The target is profilin from Osteoglossocephalai: MNQFHNLINDCLIDTKHVESAAILVAKTATVTAASARFQVLPSQAQMFVDAFKNTTLTRERGFHFQDKAYACVRADRNSIYCKYATRGLIMVKTALYIIVATYNDSMYPSVCVEAVEKLAVYLKEKGK

The starting binder is a nanobody, numbered sequentially along its chain: QVQLQESGGGLVQAGGSLRLSCAASGSTISGYEMGWYRQAPGKQRELVAVIFFEMTHYADSVKGRFTISRDNAKNTVYLQMDSLRPEDTAVYYCNAKNIFSRSRQYWGQGTQVTVSS

The predicted pose of the binder on its target:
């Protein structure tokens, strides 16, 4: 059983404020785990990695993913928050991984972000 | 350490508009979840809208009619209320919440909104 799959479900999905989530290996842009029915293509995984390479550009241009042009509302070294109307896309980078999560209009953005950031802290504390 | 001062409440006819403001002092609000809640007589306080950075969430009863926004330079949060209905009558409260410390939240004094038919 994939340990990251359990982390996604227990720490993110079960909060009821994360619609979909994935964990990527930052160095290789590969998906190591994803929530049910969340399909992240290899080119899309690379886009998440690339968004952290130039956060000024990401802030200016936003982030296009799966037919939505998200506006970037925060971008720094480790955290990128994006929105599309009342839906959103959250990316948080650790030493080895990127956590990606979406929320929909029935979910609280702050709870989604809190859950993702807490999982990122957990991974960082484990050296990951 | 955050103090919230609300303004803009009053009496308005159904179908009208009102804009609430919440000025914050003591700390910048840029990293807080800011929100508007309301309490009608005999009811529990309920969510109206929240904003975290520029990400928003609305109660179903106000979607499409109300808009929350913030001006970080003025340290102020707004609630634009359009197409008002008598059931929107309530005391409206501003809230500031640190998402990583739920014990640190702050409330304004409330402002009365009355929507007449």
């Amino acid at each position: 059983m994939n340990q990251f799959h359990n982390l996604i479900n227990d720490c993110l999905i079960d909060t009821k404020h994360v619609e979909s989530a994935a964990i990527l290996v930052a160095k290789t842009a590969t998906v190591t785990a994803a929530s049910a029915r969340f399909q992240v293509l290899p080119s899309q995984a690379q886009m998440f990695v690339d968004a952290f390479k130039n956060t000024t550009l990401t802030r200016e241009r936003g982030f296009h993913f799966q037919d939505k042009a998200y506006a970037c509302v925060r971008a720094d070294r480790n955290s990128i928050y994006c929105k599309y109307a009342t839906r959103g896309l959250i990316m948080v980078k650790t030493a080895l991984y990127i956590i990606v999560a979406t929320y929909n209009d029935s979910m609280y953005p702050s709870v989604c972000v809190e859950a993702v950031e807490k999982l990122a802290v957990y991974l960082k504390e484990k050296g990951k | 350490q955050v103090q919230l001062q609300e303004s803009g409440g009053g009496l308005v006819q159904a179908g009208g508009s009102l804009r609430l403001s919440c000025a914050a002092s003591g700390s910048t609000i840029s990293g807080y979840e800011m929100g508007w809640y309301r309490q009608a007589p005999g009811k529990q306080r309920e969510l109206v809208a929240v904003i975290f950075f520029e990400m928003t969430h609305y109660a179903d009863s106000v979607k499409g009619r109300f808009t929350i926004s913030r001006d970080n330079a003025k340290n102020t949060v707004y609630l634009q209320m359009d197409s008002l209905r008598p059931e929107d009558t309530a005391v409206y409260y501003c809230n500031a919440k640190n998402i990583f410390s739920r014990s640190r939240q702050y409330w304004g004094q409330g402002t009365q909104v009355t929507v007449s038919s």

All structures and binding effects described here are predicted by computer rather than measured at the bench.

What does M55L/I99P do to the starting nanobody? Predicted binding is weaker. Leucine keeps M55's contacts with target V73, Y103 and P109 but trades Y81 for K83. In CDR3, I99 rests against target S110 and E114, which proline only grazes. Either loss of packing could be responsible, and the starting design remains the current lead.

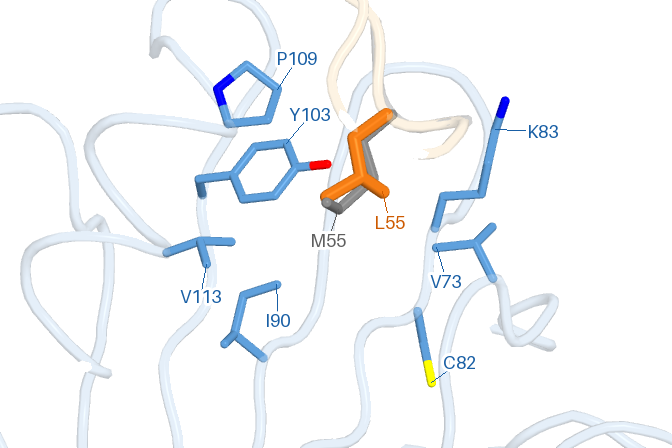
M55L near target V73, K83, Y103 and P109, with the old side chain in gray, the new one in orange and target residues in blue. Only one of the repeated predictions is pictured each time, with dashes for its possible hydrogen bonds; some don't hold up in repeat predictions, and the text doesn't count them.

How does M55I/H57Q/Y58E/I99P fare? This candidate ranks far lower and is dropped. In the current lead, H57 in CDR2 hydrogen-bonds to the backbone of target D105 and M107, and Y58 leans on target T86. The variant cannot be placed reliably on profilin, so its contacts are unknown and no single substitution can be blamed.

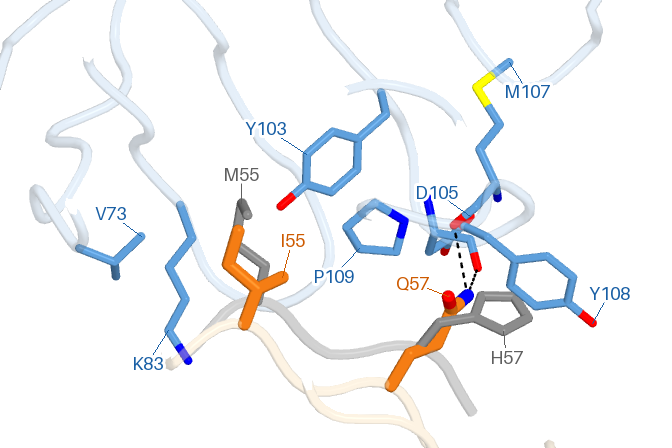
M55I and H57Q with target V73, Y103, D105, M107 and Y108.

What about F52M alone? It is predicted to be strongly deleterious. F52, in CDR2, lies against the target helix at S110 and V113, and with methionine no dependable binding arrangement emerges. A flexible chain probably cannot replace the broad, rigid ring, so phenylalanine stays.

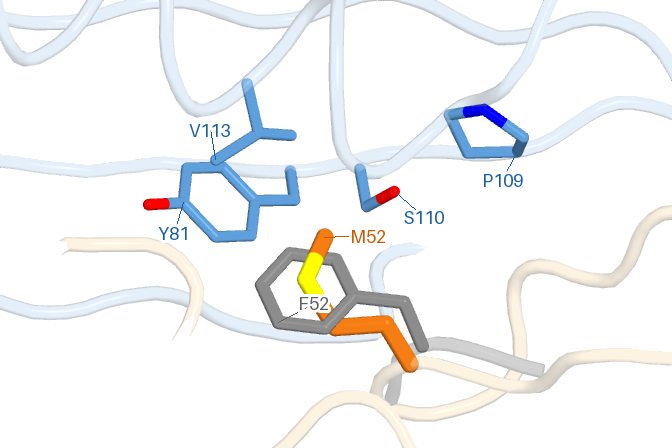
F52M beside target Y81, P109, S110 and V113.

Where does E33G/F52W/E54D/F100Y land? It ranks far below the current lead. Glycine removes the CDR1 side chain that contacts target S110, tryptophan enlarges the ring beside target V113, and aspartate shortens a residue touching target V73 and K83. Tyrosine adds a hydroxyl to the ring on target E117. The modelled complex is too uncertain to show which change matters.

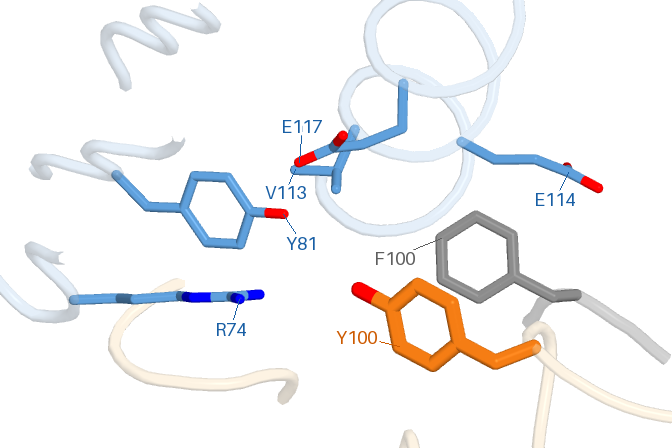
F100Y, overlaid on the earlier design's pose, near target V113, E114 and E117.

What happens with F52M/E54F/Y58N/F100G? Predicted binding is greatly reduced, and the candidate is set aside without a trustworthy pose. F52M could account for that by itself. Removing the F100 ring from target E117, or altering the CDR2 residues that meet target K83 and T86, may add to the cost.

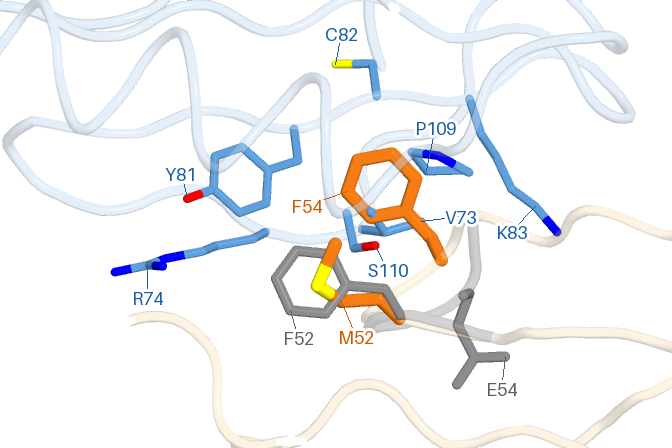
F52M and E54F, overlaid on the earlier design's pose, with target V73, Y81, K83 and S110.

How does H57K/S103R compare? It ranks higher and becomes the current lead. Like histidine, K57 lies along target S106, M107 and Y108, but it hydrogen-bonds to the backbone of S106 instead of D105 and M107. Its long chain and terminal amine plausibly suit this loop. Binder K63 also gains a salt bridge to target D105. Binder position 103, in CDR3, makes no consistent contact before or after, though the two substitutions' effects cannot be separated.

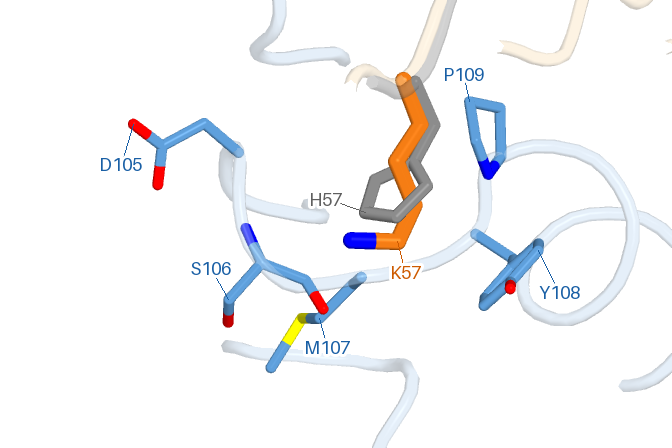
H57K along target D105, S106, M107 and Y108.

What does F52M do in this new background? Predicted binding is again much weaker, and the nanobody's position on profilin becomes uncertain. H57K/S103R apparently cannot compensate for losing the ring against target S110 and V113.

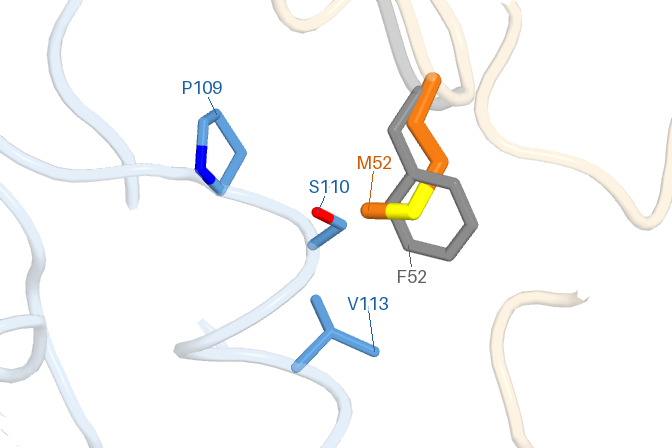
F52M next to target P109, S110 and V113.

What is the effect of E33S in CDR1? It is predicted to be deleterious. Serine still hydrogen-bonds to target S110 but lacks glutamate's packing there. Binder F52 and I99 pick up contacts with target Y81 and V113, while the K57 hydrogen bond, the Y58 contact with target T86 and the K63 salt bridge disappear. The shorter side chain may let the nanobody settle differently, and E33 is retained.

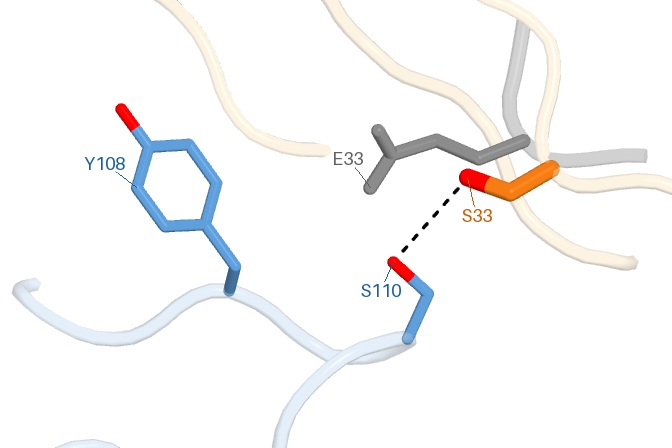
E33S with target Y108 and S110.

And F52M/T56Q, both in CDR2? This candidate ranks far lower and is discarded. Methionine does reach target S110 and V113 here, and Q56 hydrogen-bonds to target K83, whereas threonine only brushes T86 and P109. However, binder K57 switches its hydrogen bond from target S106 to D105, and the Y58 contact and K63 salt bridge are lost. Touching the same residues as phenylalanine does not seem to be enough.

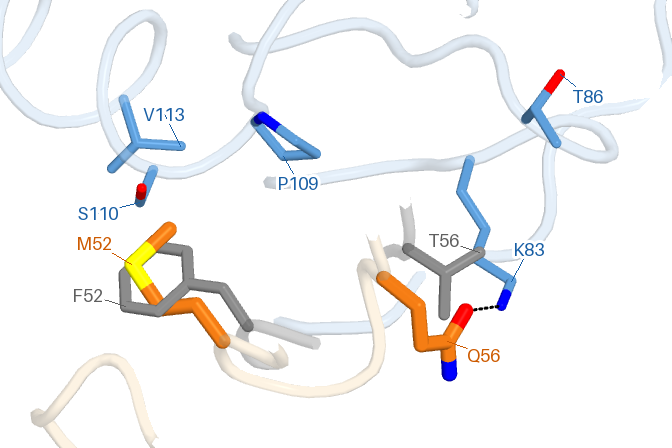
F52M and T56Q among target K83, T86, S110 and V113.

What comes of Y32I? Predicted binding is improved, and the substitution joins H57K/S103R in the current lead. Neither residue at this CDR1 position holds a contact with profilin, so the contacts do not explain the gain.

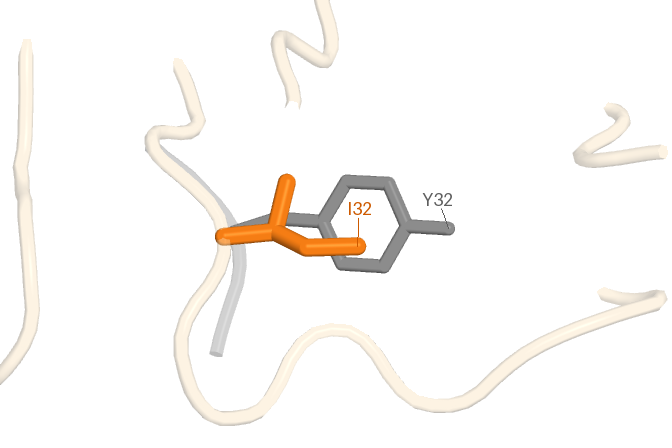
Y32I, with no target residue close enough to draw.

How about T28S, also in CDR1? Predicted binding is essentially unchanged, so the current lead stands. Losing a methyl group plausibly matters little where neither side chain engages the target.

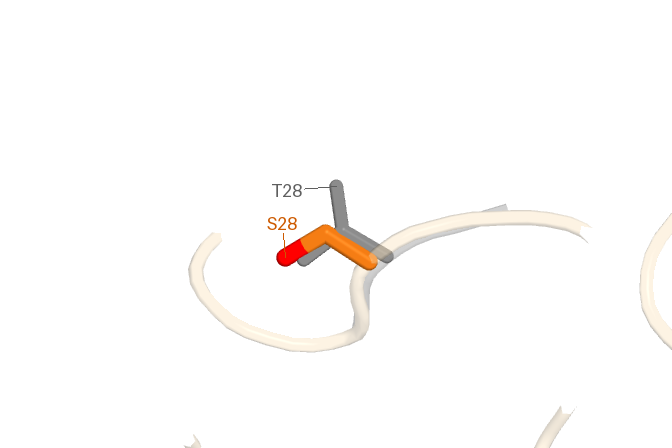
T28S, with no target residue in drawing range.

Where does G31T rank? It ranks lower and is not kept. Neither residue has a lasting target contact. Glycine may allow a CDR1 backbone shape that branched threonine resists, but that is only an inference.

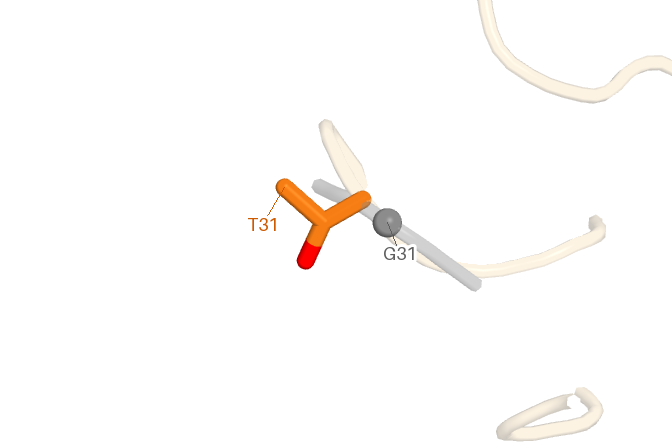
G31T, without any target residue near enough to show.

What does F52M/I99Q yield? Predicted binding is sharply reduced, leaving the current lead in place. Both original side chains offer nonpolar surface to the target helix around S110, and the variant has no reliable placement. Because F52M is so costly alone, this says little about glutamine.

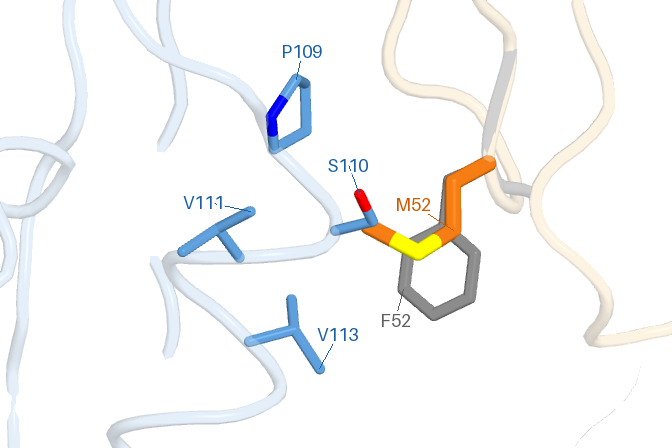
F52M, overlaid on the earlier design's pose, by target P109, S110 and V113.

How does F53R in CDR2 perform? It ranks far lower and is rejected. F53 nestles against target V73, R74 and Y81, while the arginine variant gives no convincing complex. Likely reasons are the lost aromatic packing and a positive charge brought close to target R74.

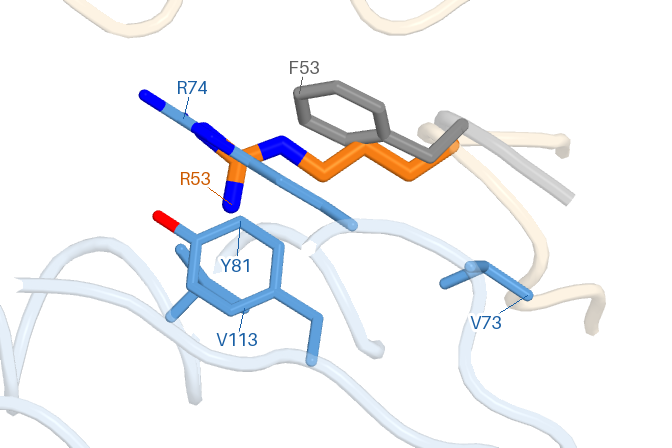
F53R, overlaid on the earlier design's pose, with target V73, R74 and Y81.

What about R104K in CDR3? It is predicted to be roughly neutral, and the current lead is unchanged. The swap preserves the positive charge, and neither side chain consistently reaches profilin.

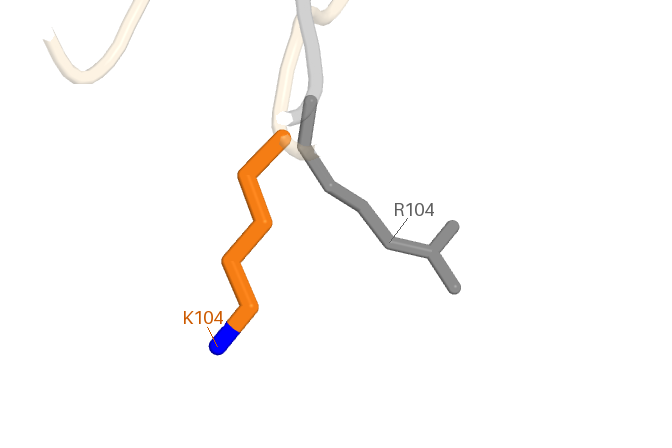
R104K, with no target residue close enough to appear.

What happens with T28S/F53Y/K97L/R104K? Predicted binding is stronger, making this the current lead. Y53 keeps the ring's contacts with target V73, R74 and Y81, and the other three positions have no persistent contact before or after. T28S and R104K are each about neutral alone, which points toward F53Y or the CDR3 substitution K97L, but neither is isolated and the contacts do not explain the gain.

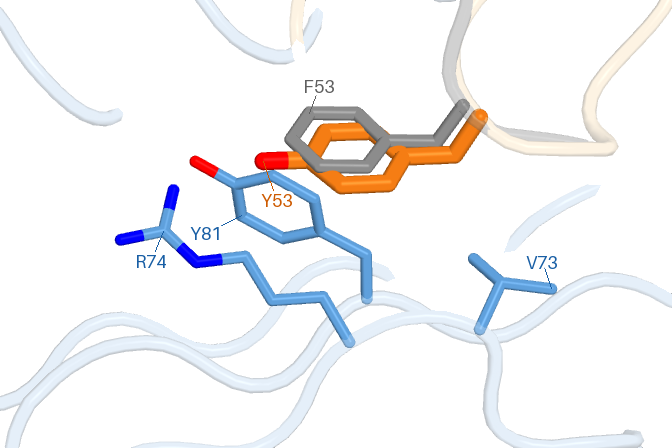
F53Y against target V73, R74 and Y81.

How does E33I/Y53L/T56I/I99R fare? It ranks far lower and is not adopted. Isoleucine cannot make a side-chain hydrogen bond to target S110, leucine removes the ring beside target Y81, and arginine puts a charge where I99 meets the target helix. T56 has only a glancing contact to lose. With the pose unresolved, the cause cannot be assigned.

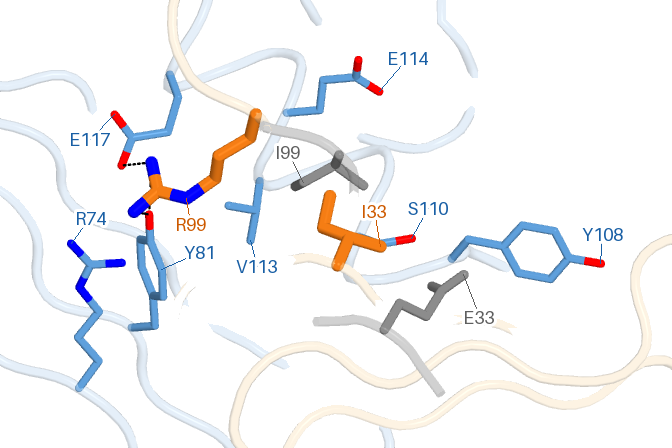
I99R and E33I near target Y108, S110, V113 and E114.

The best design overall therefore carries T28S/Y32I/F53Y/H57K/K97L/S103R/R104K. It ranks far higher than the start, and its interface is predicted with confidence. Its sequence is: QVQLQESGGGLVQAGGSLRLSCAASGSSISGIEMGWYRQAPGKQRELVAVIFYEMTKYADSVKGRFTISRDNAKNTVYLQMDSLRPEDTAVYYCNALNIFSRRKQYWGQGTQVTVSS

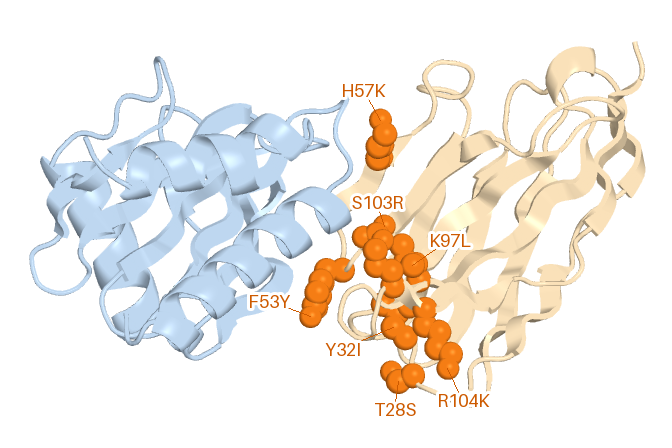
The final complex, with the target in pale blue, the binder in pale orange and side chains that differ from the start as orange spheres.

For this profilin, the predictions favor an interface centered on CDR2. The clearest preferences are phenylalanine at binder position 52, against target S110 and V113, and an aromatic ring at 53, against target V73, R74 and Y81. Binder M55 supplies nonpolar packing among target V73, Y81, Y103 and P109, while binder E54 makes a backbone hydrogen bond with target K83. Position 57 suits a hydrogen-bond donor such as lysine, facing the target backbone at S106, and binder L47 and V50 cover target Y108.

Along the target helix, the favored design keeps E33, long enough both to hydrogen-bond with and to pack against target S110, plus nonpolar I99 and F100 against target E114 and E117. Binder R103 forms a salt bridge with target E114 in the final model, although its separate value is untested.

The predictions argue against methionine at binder position 52, arginine at 53, serine at 33 and threonine at 31. Every candidate that replaces several contacting residues at once also ranks lower, so they favor preserving the aromatic core and making modest changes around it.